# Substitutions in a minibinder designed against biotin carboxyl carrier protein

The target is the biotin carboxyl carrier protein of acetyl-CoA carboxylase from Actinomycetes.

Target sequence: MNGTDGEKLIAALSKTVDELMRTAARQPVRVSVRVGDAAIEAEWPTAGGGPAEEEPKETQAAPEEGTTVNASLVGTFYRASEPGAPPFVDVGDVVQAGQQIAIIEAMKLMIPVEADRSGTLLDVLVGDGESVEFDQPLFALAVEESA

Starting binder sequence: SSETLRIAIEAFPKEDKNGDPVLQVQAIAYLVDEDDNVLEILAPAAVELDYDPDDPDYPVVTLTLKIDGFEIVLDVDLEEMPFGEIIVFTFVLN

Modelled complex:
């Protein structure tokens, strides 16, 4: 996907918004696009429901108890790319940030779960084929204490 | 051939781990080819809201799909949202 995809996306969204405004009394979803600082910066005031304050920063070094990789959405958890395949990772494996370690199936799509940090897999907290909730811990990692 | 961007959105009531009622709102941006084969999952986004099913206050909820170099912002009007259904927007990239 090249760097002009944002411009095409803005054009497509603008056309879609125009069509929705002409044809419908109510629409459940409004869509807009921002491209860096250069796109239309329409701050649509949302009446509540904005994201809460971000999770507290790690202002202190985390203890050696490890951290978790959590579900980004509700869906069905899978440890392998297909039934019968070996799992992406097992306990004791070293993982790298950005490495795919599982799948969550949602809305008929297979969404990769990636490790957000490097570390050693301590535990798999969810069974293959089980439903997961938003922000549910999926894996426990022992992260490296790098300064 | 041209790529097509899709944004799938669903919202549904559920219970959190304590049995308390919540609304889940989640979206996925993805690319398909002309045959509707998924080429790439670009970003998920989700939010979970407390609500009172006996006296619901359905706000407009904002989801931000962060994709390399740009953001797609979805303002979801939960008052109008058909719960349990997947809404799909399709944008042809020319």
């Amino acid at each position: 996907m090249n760097g002009t995809d944002g411009e095409k996306l803005i054009a497509a969204l603008s056309k879609t918004v125009d069509e929705l405004m002409r044809t419908a009394a109510r629409q459940p979803v409004r869509v807009s696009v921002r491209v860096g600082d250069a796109a239309i910066e329409a701050e649509w005031p949302t009446a509540g429901g904005g994201p809460a304050e971000e999770e507290p920063k790690e202002t202190q070094a985390a203890p050696e108890e490890g951290t978790t990789v959590n579900a980004s959405l509700v869906g069905t958890f899978y440890r392998a790319s297909e039934p019968g395949a070996p799992p992406f990772v097992d306990v004791g494996d070293v993982v790298q940030a950005g490495q795919q370690i599982a799948i969550i199936e949602a809305m008929k799509l297979m969404i990769p779960v990636e490790a957000d940090r490097s570390g050693t897999l301590l535990d798999v907290l969810v069974g293959d084929g089980e439903s997961v909730e938003f922000d549910q811990p999926l894996f426990a990692l022992a992260v490296e204490e790098s300064a | 051939s041209s790529e097509t961007l899709r944004i799938a959105i669903e919202a549904f009531p559920k219970e959190d781990k304590n049995g308390d009622p919540v609304l889940q709102v989640q979206a996925i941006a993805y690319l398909v080819d002309e045959d509707d084969n998924v080429l790439e999952i670009l970003a998920p986004a989700a939010v979970e809201l407390d609500y009172d099913p006996d006296d619901p206050d359905y706000p407009v909820v904002t989801l931000t799909l962060k994709i390399d170099g740009f953001e797609i912002v979805l303002d979801v009007d939960l008052e109008e949202m058909p719960f349990g259904e997947i809404i799909v927007f399709t944008f042809v990239l020319n």

All structures and binding effects described here are computed, and none has been measured experimentally.

1. Ile7→Met + Phe91→Trp. In the starting binder, which is the current lead, Ile7 has no lasting contact with the target, while Phe91 rests against Ala12, Leu13 and Thr16 of a target helix. The variant is predicted to bind about as tightly and is not kept. Met7 reaches target Val31, and Trp91 retains the helix contacts and hydrogen-bonds to Thr16. Binder Leu5 leaves target Leu9, which may offset these gains.

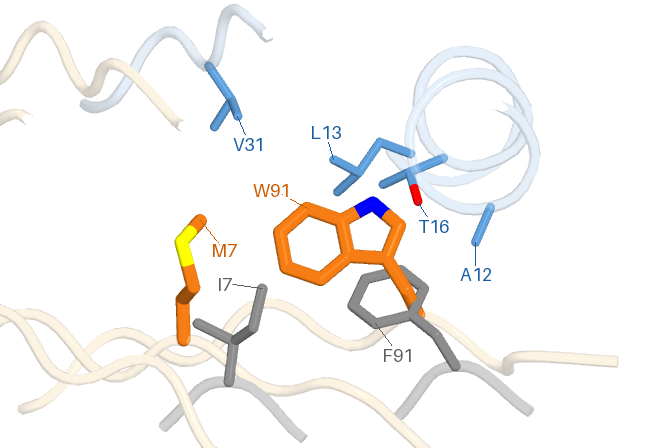
Phe91→Trp and Ile7→Met with target Ala12, Leu13, Thr16 and Val31, showing old side chains in gray, new ones in orange and target residues in blue. In every panel, a dashed line is a polar contact in that particular model; the text follows the consensus of the predictions, so the two can differ.

2. Ile41→Leu + Phe70→Ile. Binder Ile41 touches target Leu109, Ile111 and Pro112, and Phe70 lies against target Leu9 and Val35. The model predicts weaker binding, and the variant is discarded. Leu41 keeps the same partners, but the binder docks differently, with Ile70 only grazing target Met21 and the Gln27–Val31 stretch. The aromatic ring may help hold the original arrangement, although its loss is not tested alone.

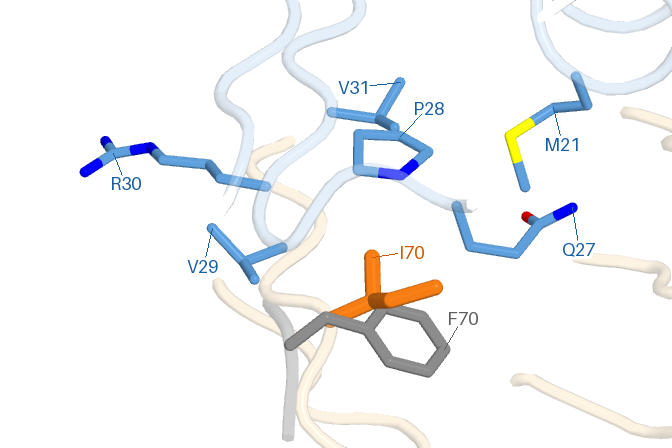
Phe70→Ile with target Met21 and Gln27–Val31, the old binder superposed on the new pose.

3. Ile9→Val + Glu80→Met. Binder Ile9 contacts target Val29, while the loop residue Glu80 touches target Pro28 and forms a salt bridge with Arg26. Affinity is expected to change little, so the current lead stays. Val9 merely brushes target Met107, and Met80 finds no regular partner. The lost contacts seem dispensable, perhaps because an exposed salt bridge gains little over solvation by water.

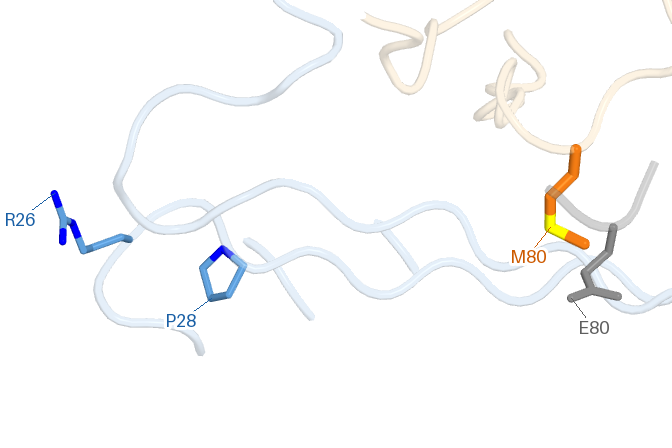
Glu80→Met with target Arg26 and Pro28.

4. Ser2→Asp + Val76→Ile. Binder Ser2 makes no consistent target contact, and Val76, in the fifth strand, meets target Val29. Predicted binding is essentially unchanged, and neither substitution is retained. Asp2 is likewise unengaged, and Ile76 still meets Val29. The site appears to accommodate an extra methylene without profiting from it.

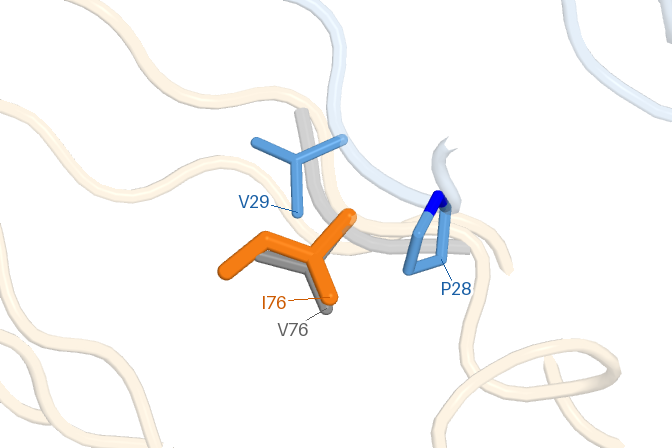
Val76→Ile with target Pro28 and Val29, the old binder superposed on the new pose.

5. Ala46→Thr + Asp77→Thr. Binder Ala46 sits against target Leu73 and Phe134, and Asp77 touches target Pro28 and shares a backbone hydrogen bond with it. The pair is predicted to destabilize the complex and is dropped. The binder shifts: Thr46 keeps Phe134 and hydrogen-bonds to the backbone of target Ser72 but loses Leu73, while Thr77 loses Pro28. Binder Lys14 and Gln24 also leave target Val74, and Leu5 leaves target Leu9. A branched side chain may crowd position 46, though either substitution could cause the movement.

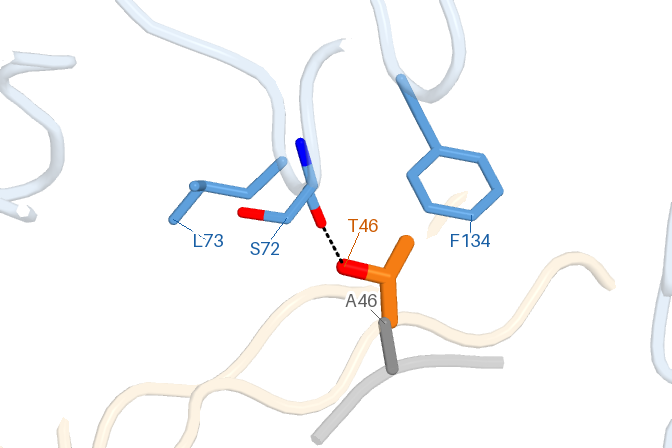
Ala46→Thr with target Ser72, Leu73 and Phe134, the old binder superposed on the new pose.

6. Ile72→Leu + Ile86→Pro. Binder Ile72 only skims the target strand from Val31 to Val33, and Ile86 contacts target Met107 from a loop. By the model, the variant is about as likely to bind as the current lead, which stands. Leu72 settles against Val33, and Pro86 keeps Met107. Elsewhere, binder Gln24 gains a hydrogen bond to the backbone of target Phe134, Lys14 trades its contact with target Val74 for closer contact with Glu133, and the salt bridge to target Arg26 disappears. Gains and losses may roughly cancel.

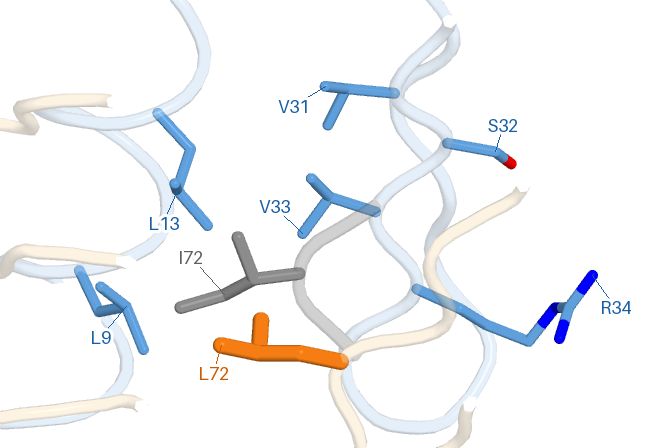
Ile72→Leu with target Leu9, Leu13 and Val31–Arg34.

7. Phe12→Ala + Leu93→Val. Binder Phe12 covers target Val74, and Leu93 lies along Lys8 and Leu9 of the target helix. These substitutions are expected to reduce affinity and are not carried forward. Ala12 no longer engages the target, binder Lys14 also loses Val74, and Val93 touches target Ala12 instead of its former partners. Both side chains shrink, so less burial of nonpolar surface is a plausible cause.

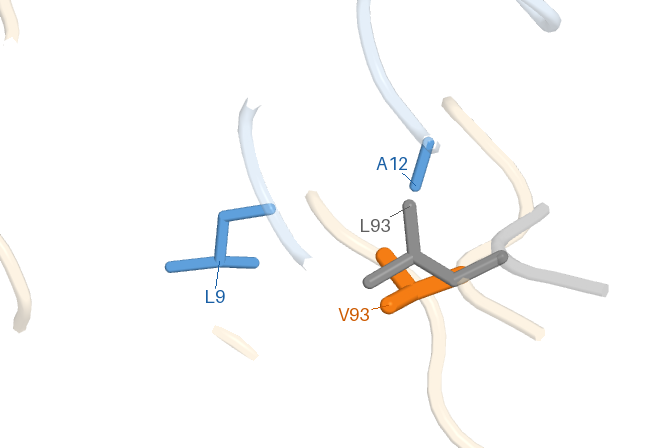
Leu93→Val with target Leu9 and Ala12, the old binder superposed on the new pose.

8. Ile9→Arg + Glu71→Thr. Binder Ile9 touches target Val29, and Glu71 pairs with target Arg34 through the backbone. No clear change in complex stability is predicted, and the current lead remains. Arg9 has only marginal contacts, while Thr71 preserves the pairing, as a main-chain bond allows. Binder Leu74 and Val76 lose target Val29, and Asp77 loses its bond to target Pro28. Binder Val60, Asp75 and Asp77 engage Val29 instead, which may compensate.

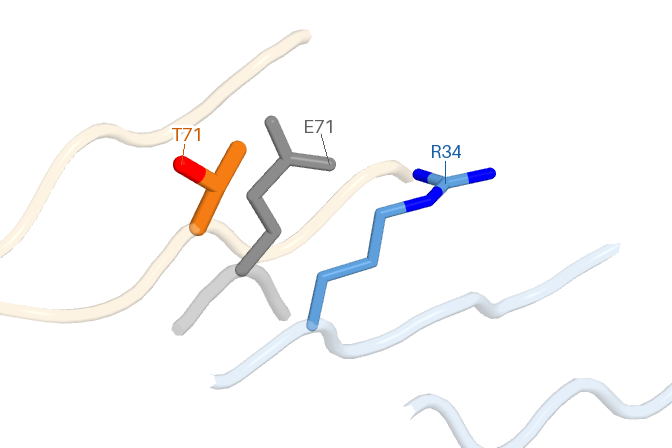
Glu71→Thr with target Arg34.

9. Phe12→Tyr + Ile41→Val. Binder Phe12 contacts target Val74, and Ile41 spans target Leu109, Ile111 and Pro112. The variant is predicted to bind much like the current lead and is set aside. Tyr12 stays in faint contact with Val74, and Val41 gives up only Leu109. Both substitutions preserve the character of the side chain, aromatic and branched aliphatic respectively, which may explain the tolerance.

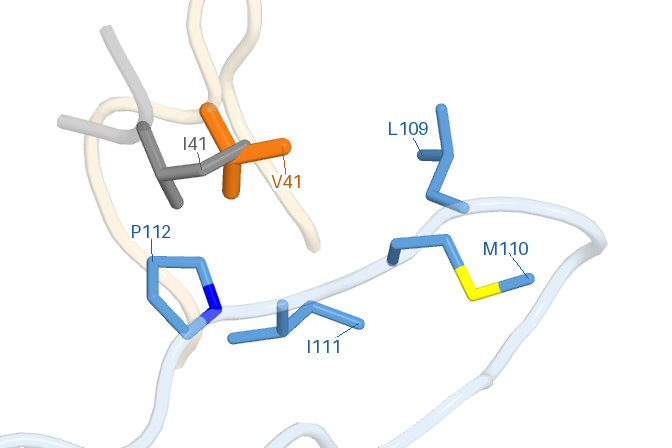
Ile41→Val with target Leu109, Met110, Ile111 and Pro112.

10. Glu10→Leu + Phe12→Ile. In the binder's first strand, Glu10 lies against target Met107 and Phe12 against target Val74. The model makes this variant less likely to bind, and it is not adopted. Leu10 keeps Met107, but Ile12 and binder Lys14 both lack contact with Val74. Together with variants 7 and 9, this suggests that position 12 needs an aromatic ring rather than just a hydrophobic group, although Leu10 may share the cost.

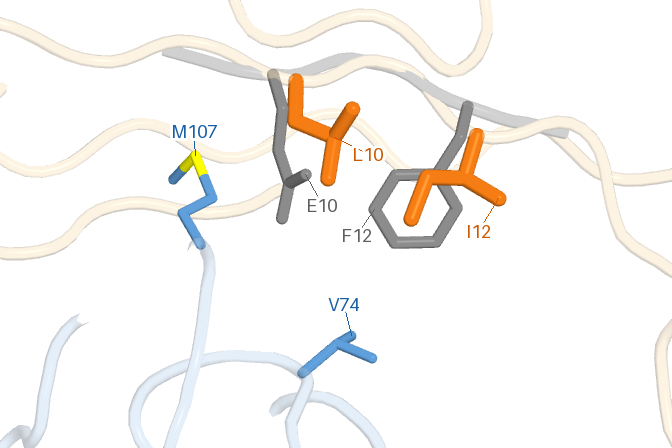
Glu10→Leu and Phe12→Ile with target Val74 and Met107.

11. Glu48→Lys + Val92→Pro. Binder Glu48 touches target Phe134, and Val92 makes glancing contact with target Ala12. This variant is predicted to bind more tightly and becomes the current lead. Lys48 contacts target Thr59 as well as Phe134, while Pro92 just brushes target Thr16. Binder Phe89 gains target Gln27, and Phe91 gains target Leu20. Lysine may suit the neighborhood of the acidic target Glu133, and proline may restrain the end of the binder's last strand, but their effects cannot be separated.

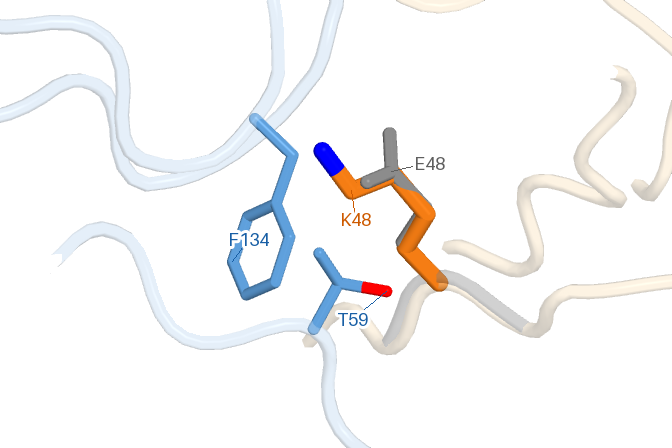
Glu48→Lys with target Thr59 and Phe134, the old binder superposed on the new pose.

12. Val73→Glu + Phe89→Tyr. Binder Val73 pairs with the backbone of target Ser32, and Phe89 contacts target Leu20, Gln27, Val29 and Val31. The expected affinity is about the same, leaving variant 11 as the current lead. Glu73 keeps the pairing and adds a salt bridge to target Arg34. Tyr89 hydrogen-bonds to Gln27 but loses Val31. Binder contacts from Ala8 to target Met107, Asp77 to target Pro28 and Phe91 to target Leu20 also lapse, possibly cancelling the polar gains.

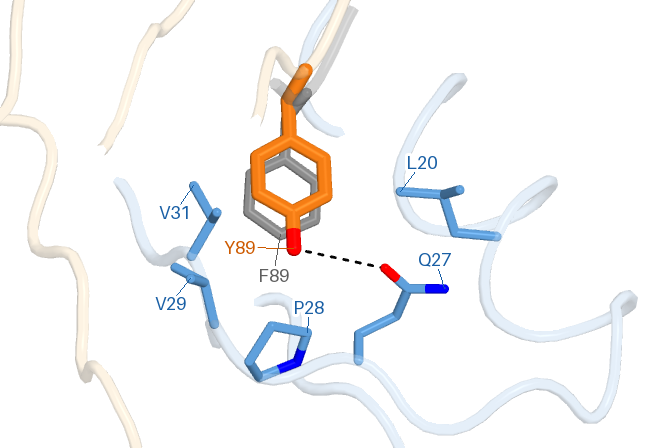
Phe89→Tyr with target Leu20, Gln27, Pro28, Val29 and Val31.

13. Gln24→Asn + Val76→Ile. Binder Gln24 touches target Val74, and Val76 touches target Val29. The model sees little difference in binding, and the variant is not taken up. Both new side chains keep their partners, and Ile76 appears neutral, as in variant 4. Binder Lys14, Lys48 and Phe89 lose target Val74, Phe134 and Gln27 respectively, so these contacts seem not to be essential.

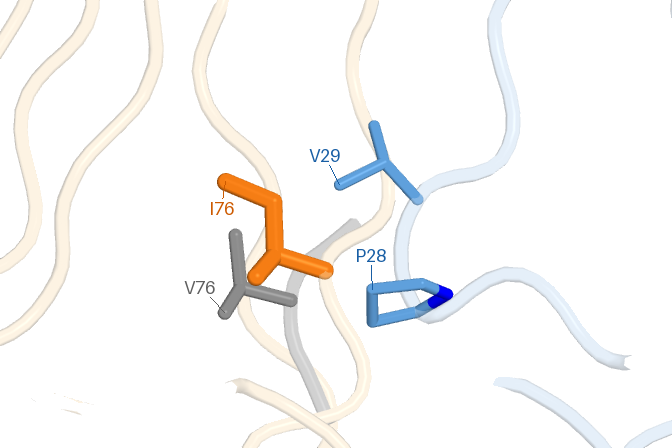
Val76→Ile with target Pro28 and Val29.

14. Glu10→Trp + Asp75→Trp. Binder Glu10 contacts target Met107, and Asp75 shares a backbone hydrogen bond with target Arg30. The substitutions are predicted to destabilize the complex severely and are rejected. Trp10 still meets Met107, and Trp75 keeps the bond while lying across target Arg30 and Ser32. However, binder Ile28 loses target Ala106, Phe91 loses target Leu20, and the salt bridge from binder Glu71 to target Arg34 breaks. The bulky rings may disturb the fit, or the removed carboxylates may matter; the contacts do not distinguish these explanations.

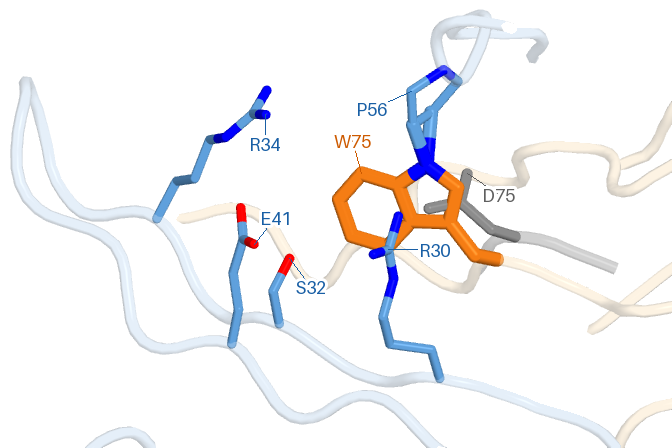
Asp75→Trp with target Arg30, Ser32, Arg34, Glu41 and Pro56.

15. Lys14→Tyr + Pro44→Val. Binder Lys14 touches target Val74 and forms a salt bridge with Glu133, while Pro44 contacts target Leu73. The pair is expected to enhance affinity, and this variant takes over as the current lead. Tyr14 lies against both Val74 and Glu133 without the salt bridge, and Val44 keeps Leu73. Binder Lys17 now reaches Glu133, while Phe89 and Phe91 lose target Gln27 and Leu20. A ring may cover Val74 better than lysine does, and valine generally suits a strand better than proline, so either could contribute.

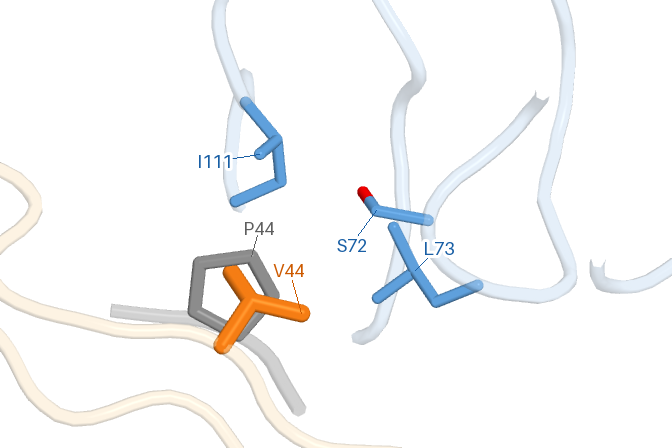
Pro44→Val with target Ser72, Leu73 and Ile111.

16. Lys48→Arg + Asp75→Asn. In the current lead, Lys48 only lightly touches target Lys57 and Phe134, and Asp75 pairs with the backbone of target Arg30. Binding is predicted to be neither tighter nor weaker, so variant 15 is retained. Arg48 forms a salt bridge with target Glu133, and Asn75 keeps the pairing. Binder Asp68 gains target Met1, while Asp77 loses side-chain contact with target Pro28. Position 75 seems not to require a negative charge, which points toward bulk or position 10 as the problem in variant 14.

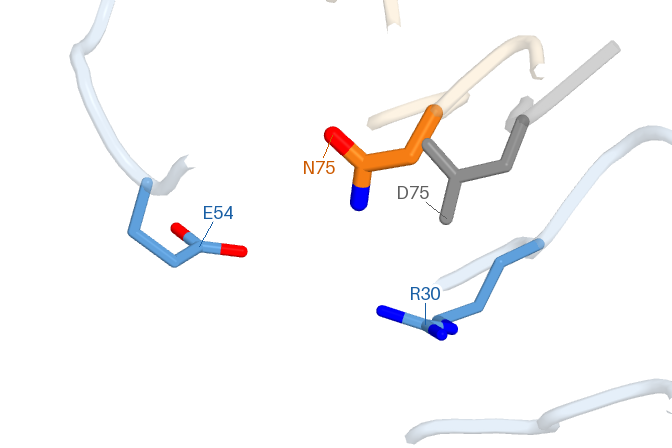
Asp75→Asn with target Arg30 and Glu54.

17. Phe12→Met + Ala46→Ile. Binder Phe12 rests on target Val74, and Ala46 on target Leu73 and Phe134. The variant is predicted to bind far more weakly and is discarded. Met12 makes no lasting contact, and Ile46 keeps Phe134 but loses Leu73, as Thr46 did. Binder Tyr14 leaves Val74, and the Glu71 salt bridge to target Arg34 is lost. Removing the ring and enlarging position 46 may both disrupt the fit around Leu73 and Val74.

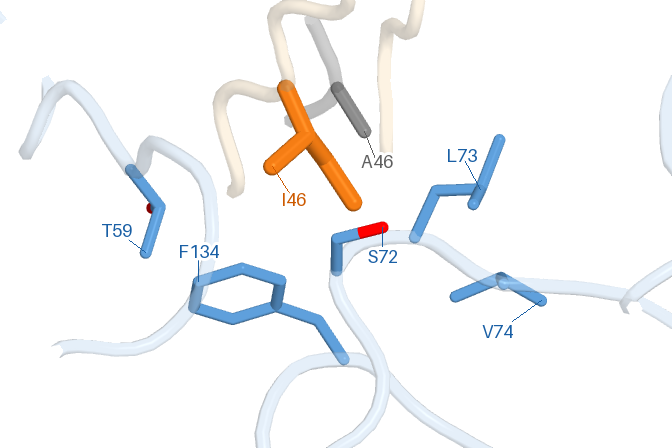
Ala46→Ile with target Thr59, Ser72, Leu73, Val74 and Phe134.

The best design overall is variant 15, which carries Lys14→Tyr + Pro44→Val + Glu48→Lys + Val92→Pro. It is predicted to bind much more tightly than the starting binder, and its interface is modelled with confidence.

Final binder sequence: SSETLRIAIEAFPYEDKNGDPVLQVQAIAYLVDEDDNVLEILAVAAVKLDYDPDDPDYPVVTLTLKIDGFEIVLDVDLEEMPFGEIIVFTFPLN

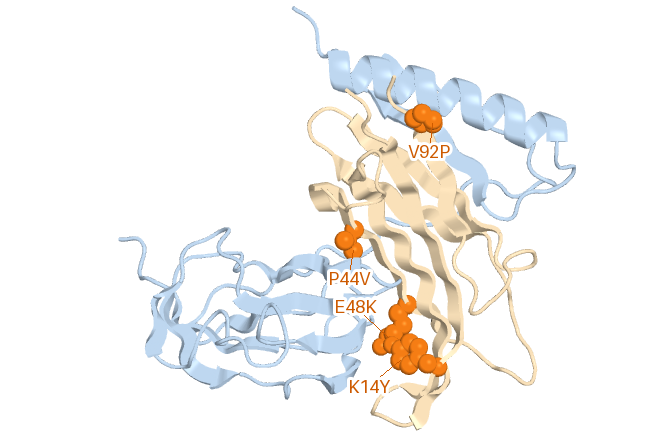
The final complex, with the target in pale blue, the binder in pale orange and side chains that differ from the start as orange spheres.

For this target, the predictions favor a binder strand whose backbone, at positions 71, 73, 75 and 77, pairs with target Arg34, Ser32, Arg30 and Pro28. Nonpolar side chains flank this pairing: binder Leu74, Val76 and Phe89 meet target Val29, while Phe70, Phe91 and Leu93 meet the helix bearing Leu9, Leu13 and Thr16. At a second patch, binder Ile28 and an aliphatic residue at 41 cover the target's Ala106–Pro112 region, and Gln26 hydrogen-bonds to the backbone of target Val74.

Around target Leu73, Val74 and Phe134, the predictions favor an aromatic residue at binder position 12 and a small one at 46. They also favor Tyr14 with Val44, and a basic residue at 48 with Pro92. Added hydrogen bonds and salt bridges bring no clear predicted gain in variants 1, 6, 12 and 16. Changes to avoid include removing the ring at 12 or 70, branching at 46, and tryptophan at 10 and 75. Because substitutions are tested in pairs, each single-position preference remains an inference.